Tuning an antibody against 8-oxo-dGTP diphosphatase

The target was an 8-oxo-dGTP diphosphatase from Planctomycetota, a kind of enzyme that breaks down an oxidized nucleotide before it can enter DNA. The site spanned strands, loops and a helical stretch, mixing charged side chains with hydrophobic patches.

Target sequence: MKTHSPQVIGIAVLESGGRFLVGCRGSDGPLAGYDEFPGGKCRADESPAACAVRECGEETGLAVEAVELLLRREFAYAHATVDLHFWRCRPVDTTGDAAPENGFRWVTADELATLHFPEANAPLLELLRSL

Starting antibody, as heavy-chain and light-chain variable domains: VH: QVQLVQSGAEVKKPGSSVKVSCKASGGSLSDFDISWVRQAPGQGLEYLGWIDANFPGKKYNEKFKGRVTITADKSTSTAYMELSSLRSEDTAVYYCARLGINRYKKENTDYWGQGTMVTVSS VL: DVVMTQSPLSLPVTLGQPASISCRSSQSLLDYYGDNELYWFQQRPGQSPRRLIYKGSNRDSGVPDRFSGSGSGTDFTLKISRVEAEDVGVYYCMQNDGDDGTFGQGTKLEIK

Folding the sequences together gives this model.
């Protein structure tokens, strides 16, 4: 059944001023209505940290730097196994408060607890709550 | 509006190399992945590879591993594709394109260069 | 390696009638996020290619709504609800997994 390495995913947990940047998938598709952090599939020869930074910039318009790995989690779905790397990120330019693009928004840690994230994110959300 | 402008046609001998440029006009290359695609006369499209001018990343089609090099220069907003050890079957129009998609945007579009004819004659 | 197979390779159509082009992949193109990594391009005579459909079913900006993409996994279809004279050209499907891409052979659409 499994003869390939898991698909590696870099995820940016962008934090500033006690708030986190989250987005929501649109009305169509299999993840419609789910809240999520910026992120995507790593490229060949791309570290998960670099992937998180790239995807965040591409999706939100915000330049960030990766600070630390918060959580790494393999997760098995019916069609694929993924290797999720949740990197804590911070804005590169904290004096220029550009608004995030594409419907991303800043939420508090308490608000995170009320959002609907994919199942694989549950341990991350528990970790963020304890900080 | 962003436009991709490619270098002019080239005639090359077998065994030599060609380097095709692709300059972003009316915008910055730093905002784009640049893909390279070729088309031999009367034939279909063939993907060569890509480079991200702003974030580290590039990839070549394995068929061309060792012969193709794709680079970018942010200061001039120009991407390059170099194909070495040319053969007659490398005769084709070479296109650069921006094919990137943001899954959070409602609207996406592509941009293509005008094509560069490379002729490899014996 | 992924093999992309289009049918038909030649498609004569009467103006105003629908057209349908099939594309099959040797491997499932459905990714972790539920997106199909399948794209449709149009190339009019003498022109550079133009993307019509991304991620299986999404129209690119400025693409007329008579074009639609459908399918999932390994089987995909491009439909033109009413063919117009400007639709003459060659249509390509392509898979792209973010690292590599493979085009189908092309389908030449012409008005009979």
């Amino acid at each position: 059944m499994k003869t390939h390495s898991p698909q590696v995913i870099g995820i940016a947990v962008l934090e500033s001023g006690g708030r986190f940047l989250v987005g929501c998938r649109g009305s169509d598709g299999p993840l419609a209505g789910y809240d999520e952090f910026p992120g995507g599939k790593c490229r060949a020869d791309e570290s998960p940290a670099a992937c998180a930074v790239r995807e965040c910039g591409e999706e939100t318009g915000l330049a960030v730097e990766a600070v630390e790995l918060l959580l790494r989690r393999e997760f098995a779905y019916a069609h694929a196994t993924v290797d999720l790397h949740f990197w804590r990120c911070r804005p590169v330019d904290t004096t220029g408060d550009a608004a995030p693009e594409n419907g991303f928004r800043w939420v508090t840690a308490d608000e995170l607890a009320t959002l609907h994230f994919p199942e694989a994110n549950a341990p991350l959300l528990e970790l963020l709550r304890s900080l | 509006q962003v436009q991709l402008v490619q270098s002019g046609a080239e005639v090359k001998k077998p065994g030599s190399s060609v380097k095709v440029s692709c300059k972003a006009s009316g915008g910055s290359l730093s905002d784009f992945d640049i893909s390279w695609v070729r088309q031999a006369p009367g034939q279909g499209l063939e993907y060569l590879g890509w480079i991200d001018a702003n974030f580290p990343g590039k990839k070549y089609n394995e068929k061309f591993k060792g012969r193709v090099t794709i680079t970018a220069d942010k200061s001039t907003s120009t991407a390059y594709m170099e194909l070495s050890s040319l053969r007659s079957e490398d005769t084709a129009v070479y296109y650069c394109a921006r094919l990137g998609i943001n899954r959070y945007k409602k609207e996406n579009t592509d941009y293509w260069g005008q094509g560069t004819m490379v002729t490899v004659s014996s | 390696d992924v093999v992309m197979t289009q049918s038909p390779l030649s498609l004569p159509v009467t103006l105003g009638q629908p057209a349908s082009i099939s594309c099959r992949s040797s491997q499932s193109l459905l990714d972790y996020y539920g997106d199909n990594e399948l794209y449709w391009f149009q190339q009019r005579p003498g022109q550079s290619p133009r993307r019509l459909i991304y991620k299986g079913s999404n129209r690119d900006s400025g693409v007329p709504d008579r074009f639609s993409g459908s399918g999932s996994g390994t089987d995909f279809t491009l439909k033109i609800s009413r063919v117009e004279a400007e639709d003459v050209g060659v249509y390509y499907c392509m898979q792209n997994d973010g690292d590599d891409g493979t085009f189908g052979q092309g389908t030449k659409l012409e008005i009979k």

Residues are numbered sequentially along each chain. Each mutant was built on the best design so far, called the template, and compared with it. All structures and binding effects were computed rather than measured, so they may be mistaken.

The first mutant carried D99E in the light-chain loop CDR-L3, where the aspartate had touched target A44 and hydrogen-bonded to its backbone. For this variant, the predicted strength of binding shrank. Its position on the target could not be modelled reliably, so the contacts offered no explanation.

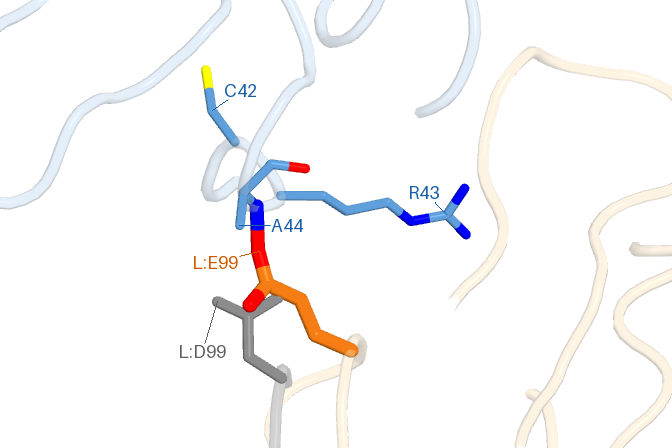
Light-chain D99E beside target C42, R43 and A44, with the old side chain gray, the new one orange and target residues blue. Dashes in these pictures mark polar contacts in a single prediction; only those that persist from model to model count as bonds in the text.

Heavy-chain F55D, in CDR-H2, replaced a phenylalanine that rested against target V53 and R54. The modelled interaction suffered. No dependable structure emerged, but a small, charged side chain was probably a poor substitute for a ring covering this helical surface.

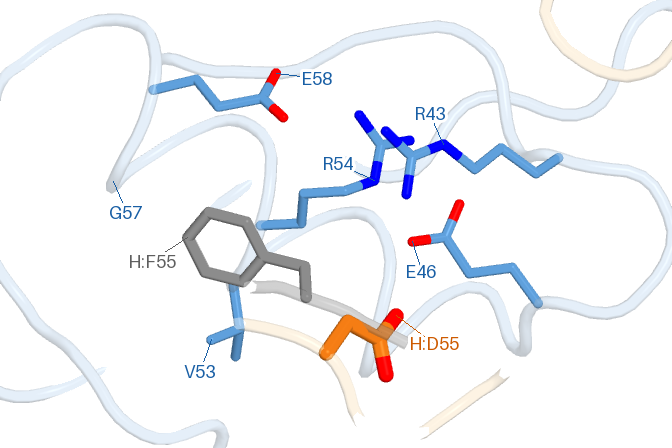
Heavy-chain F55D near target V53, R54 and E58.

Light-chain Y33H, in CDR-L1, changed a tyrosine lying against target I9 and G40. The variant was predicted to bind tighter and became the template. The histidine only grazed target R25, E36 and H79, while light-chain Y32 took up contact with target G40 and several heavy-chain contacts shifted. A smaller side chain may have let the loop settle more comfortably.

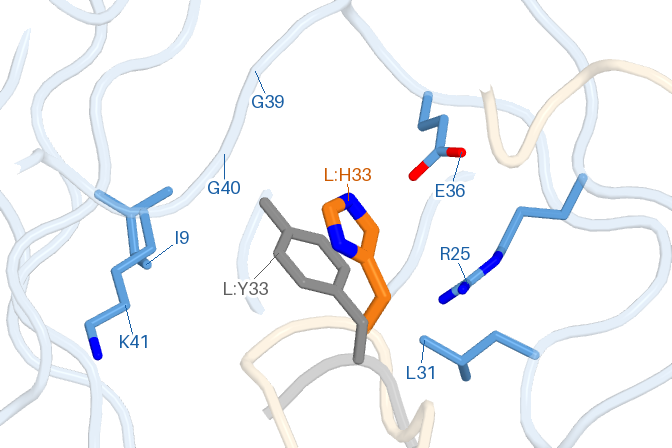
Light-chain Y33H among target I9, R25, E36 and G40.

Heavy-chain F55W enlarged the ring that, in this template, touched target R54 and E58. The predicted effect was that binding got neither stronger nor weaker, and the phenylalanine stayed. Tryptophan kept those contacts and also reached target V53 and G57, which suggested that phenylalanine already covered as much of the helix as was useful.

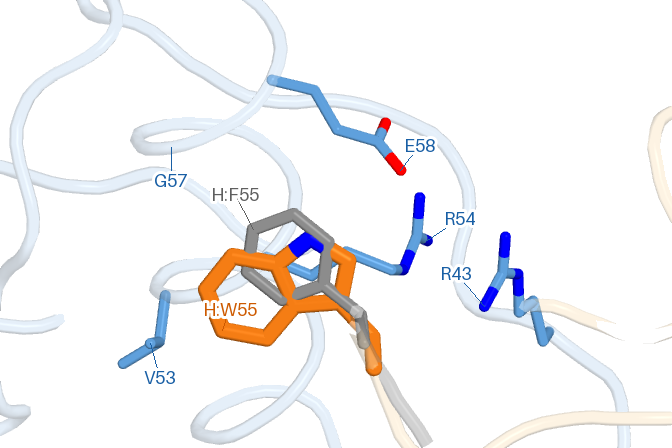
Heavy-chain F55W beside target V53, R54, G57 and E58.

Light-chain G34Y added a side chain in CDR-L1, where glycine had offered a backbone hydrogen bond to target H79. Owing to this substitution, the modelled complex strengthened greatly, and the mutant became the template. The tyrosine lay against target P30, L31 and H79, probably burying loop surface that glycine had left open. Nearby, light-chain Y32 gained contact with target K41, and light-chain E37 formed a salt bridge to the same lysine.

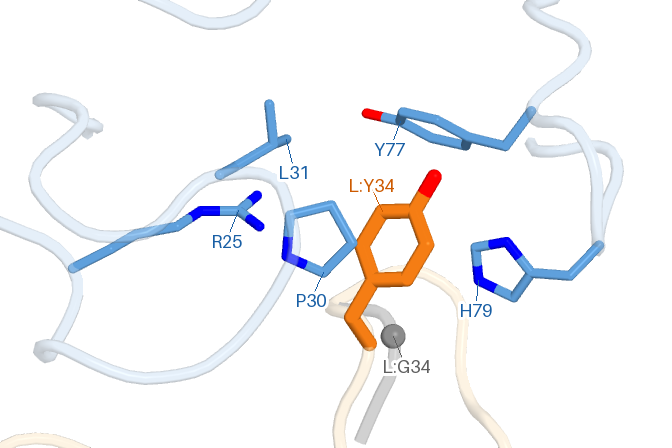
Light-chain G34Y with target P30, L31 and H79.

Light-chain Y34L then exchanged that ring on target P30, L31 and H79 for a branched side chain. The target was predicted to associate less readily with this variant than with the template. Leucine still met target P30 and L31 but missed H79, so spanning the whole patch seemed to take more reach than it had.

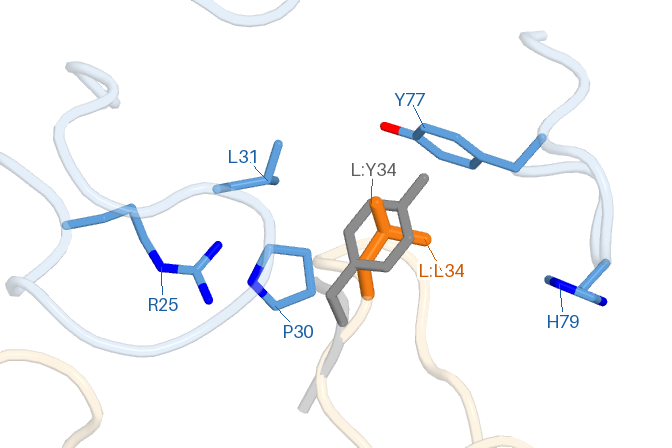
Light-chain Y34L with target P30, L31 and H79.

Light-chain Y32Q altered a CDR-L1 tyrosine nestled among target I9, G40, K41 and V82. The computed strength of binding fell sharply. Glutamine touched target I9, Y77 and V82 but not G40 or K41, and the salt bridge from light-chain E37 to that lysine disappeared. A flexible, polar amide probably filled this largely hydrophobic spot less well than a broad ring.

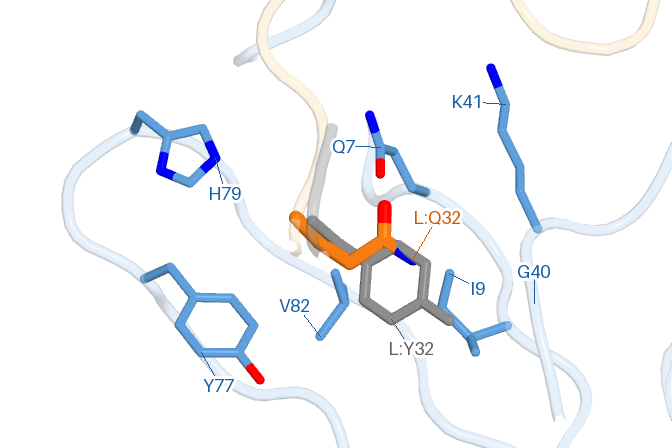
Light-chain Y32Q among target I9, G40, K41, Y77 and V82.

Heavy-chain N102R, in CDR-H3, replaced an asparagine that hydrogen-bonded to the backbone of target E58 and E59. The predicted interaction suffered badly. Arginine formed a salt bridge with target E58, but the backbone bonds were gone, as was close contact of heavy-chain Y104 and light-chain H33 with target E36. Pairing opposite charges apparently could not make up for the fit of a short amide against the main chain.

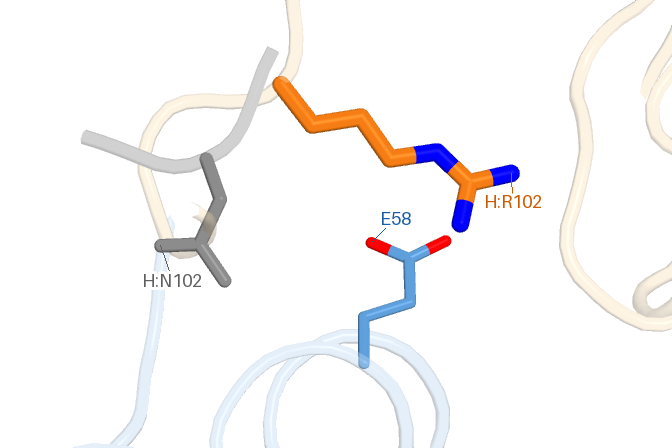
Heavy-chain N102R near target E58, with the old binder laid onto the new pose.

Heavy-chain Y104N shortened a CDR-H3 residue that hydrogen-bonded to target E36 and pressed against target E36, E59 and F104. Compared with the template, the variant was expected to bind far more weakly. Asparagine still bonded to target E36, touched F104 and even reached the backbone of C24, but it no longer lay snugly against the glutamates. The ring's broad surface therefore seemed to matter more than extra hydrogen bonding.

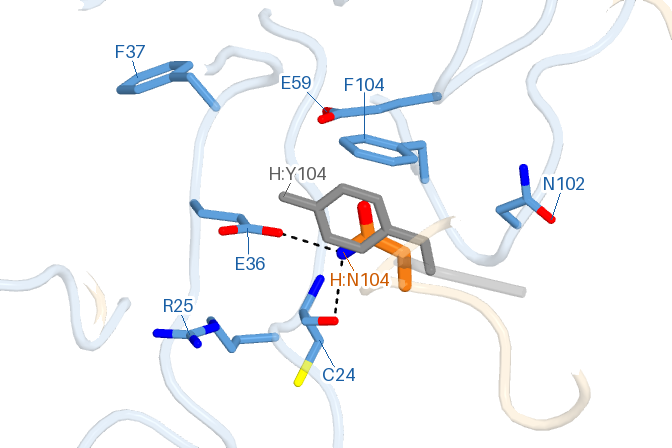
Heavy-chain Y104N among target C24, E36, E59 and F104.

Light-chain Y32L put leucine in place of the tyrosine contacting target I9, G40, K41 and V82. The predicted effect was much weaker binding. Like glutamine, leucine met target I9, Y77 and V82 while losing G40 and K41. The salt bridge from light-chain E37 to target K41 also went, although light-chain D97 formed one instead. With polar and greasy replacements faring alike, the size and flat shape of tyrosine looked important.

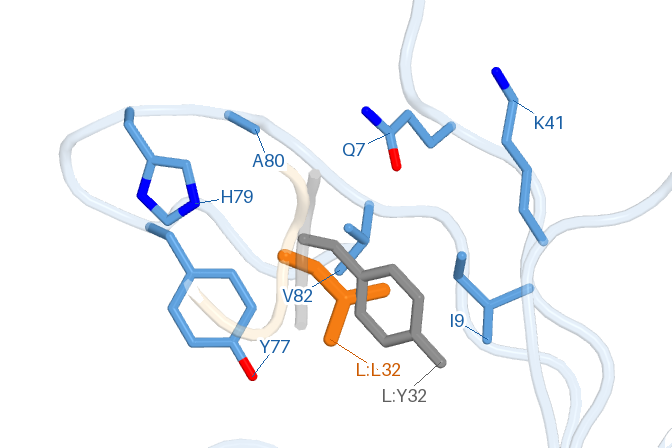
Light-chain Y32L among target I9, K41, Y77 and V82.

Light-chain H33Y restored the starting residue where histidine now touched target R25 and E36 and hydrogen-bonded to the latter. With this substitution, the modelled complex weakened. Tyrosine kept only the contact with target R25, consistent with its being too bulky to sit well here.

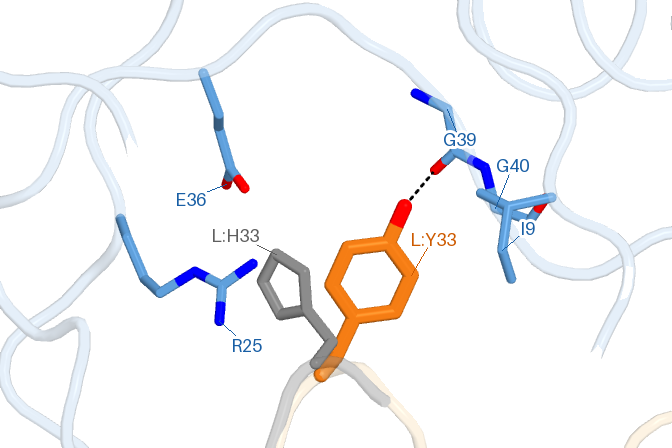
Light-chain H33Y near target I9, R25 and E36.

Light-chain D99I placed a hydrophobic residue where aspartate, in this template, only brushed target R43 and A44. The variant was predicted to associate less readily with the target. Isoleucine found no lasting contact, and heavy-chain R103 lost its hydrogen bond to the backbone of target G39. A short polar side chain may suit this edge of the site, though such faint contacts left the reason uncertain.

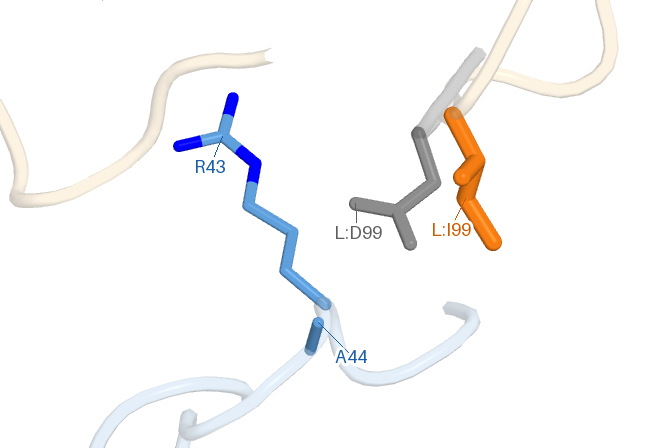
Light-chain D99I beside target R43 and A44.

Light-chain D31N removed the charge from a CDR-L1 residue whose backbone hydrogen-bonded to target H79. Predicted binding strength dropped. That bond survived, but target K41 lost its contact with light-chain Y32 and its salt bridge with light-chain E37. The aspartate had paired with this lysine in the starting design, so its charge may have helped hold the lysine near the loop.

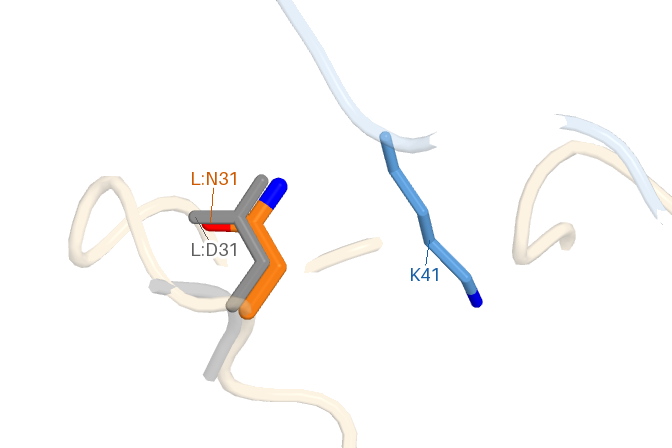
Light-chain D31N near target K41.

Heavy-chain N102L swapped the asparagine bonded to the backbone of target E58 and E59 for a nonpolar residue of similar size. The computed interaction suffered heavily. Leucine leaned on target E58, but its side chain cannot form hydrogen bonds. As with arginine, losing the grip on the target backbone was the likely cost.

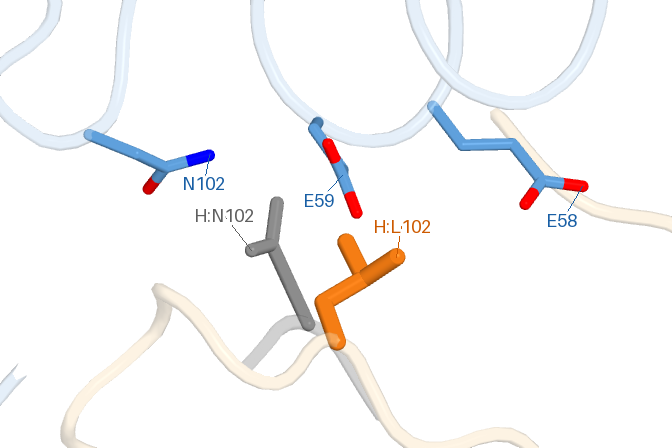
Heavy-chain N102L beside target E58 and E59.

Heavy-chain D33P, in CDR-H1, replaced an aspartate that formed a salt bridge with target R43 and sat close to target E58. The variant was predicted to bind tighter than the template and took its place. Proline made only glancing contact with target R43, and contacts elsewhere were unchanged. Relief from repulsion by target E58 may have outweighed the lost salt bridge, or proline may have steadied the loop.

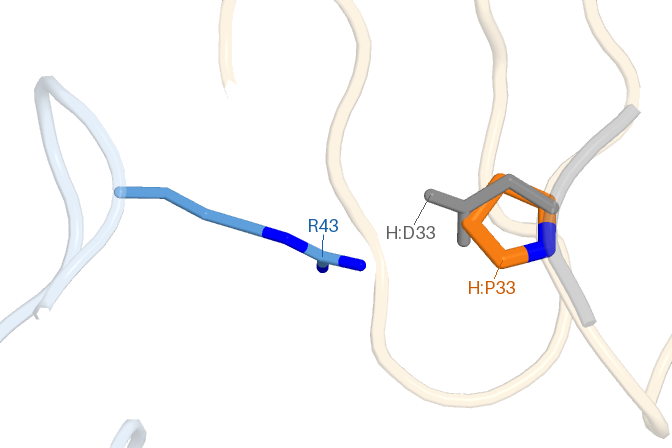
Heavy-chain D33P beside target R43.

Light-chain H33A trimmed away the histidine ring, which touched and hydrogen-bonded to target R25 and E36. Binding was expected to get neither stronger nor weaker, so the histidine stayed. Alanine bonded to target R25 through its backbone, and the backbone of light-chain Y32 gained a bond to target H79. The earlier benefit at this position thus probably owed more to removing tyrosine than to adding histidine.

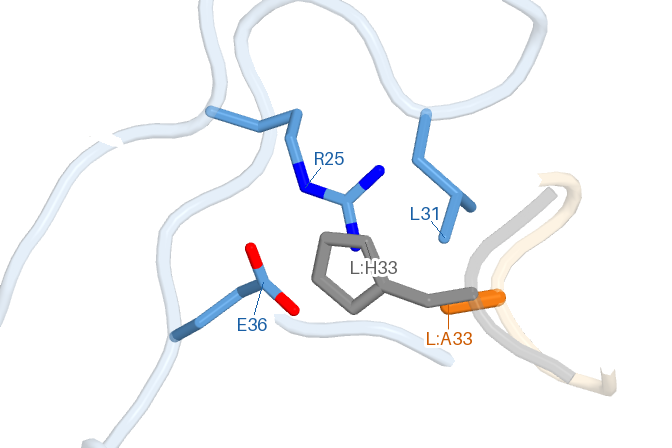
Light-chain H33A near target R25, L31 and E36.

Heavy-chain N102I put isoleucine where asparagine held the backbone of target E58 and E59. As a result, the modelled complex weakened. Isoleucine merely skimmed those glutamates and the target's own N102, again pointing to the value of the asparagine's hydrogen bonds.

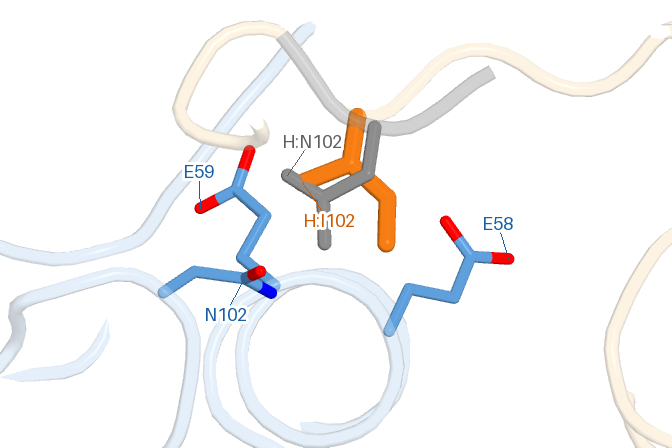
Heavy-chain N102I near target E58, E59 and N102.

The best design overall carried light-chain Y33H, light-chain G34Y and heavy-chain D33P. It was predicted to bind far better than the start, with a confidently modelled interface.

Final sequence: VH: QVQLVQSGAEVKKPGSSVKVSCKASGGSLSDFPISWVRQAPGQGLEYLGWIDANFPGKKYNEKFKGRVTITADKSTSTAYMELSSLRSEDTAVYYCARLGINRYKKENTDYWGQGTMVTVSS VL: DVVMTQSPLSLPVTLGQPASISCRSSQSLLDYHYDNELYWFQQRPGQSPRRLIYKGSNRDSGVPDRFSGSGSGTDFTLKISRVEAEDVGVYYCMQNDGDDGTFGQGTKLEIK

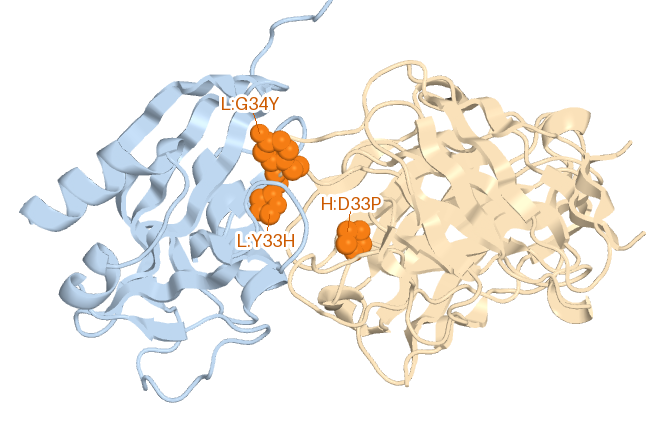
The whole final complex, with the target pale blue, the binder pale orange and side chains that differ from the start as orange spheres.

Against this target, the predictions favored an interface built around tyrosines: light-chain Y32 against target I9, G40, K41 and V82, light-chain Y34 across target P30, L31 and H79, and heavy-chain Y104 against target E36, E59 and F104. They also favored asparagine at heavy-chain 102 for hydrogen bonding to the target backbone, and an aromatic ring at heavy-chain 55 for covering the helix. Aspartate was preferred at light-chain 31 and 99, histidine or alanine at light-chain 33, and proline over aspartate at heavy-chain 33, near target E58.

The changes to avoid, by the same predictions, were shrinking those anchoring tyrosines, putting tyrosine at light-chain 33, placing an acid at heavy-chain 55, and trading the hydrogen bonds of heavy-chain N102 for a salt bridge or a hydrophobic contact.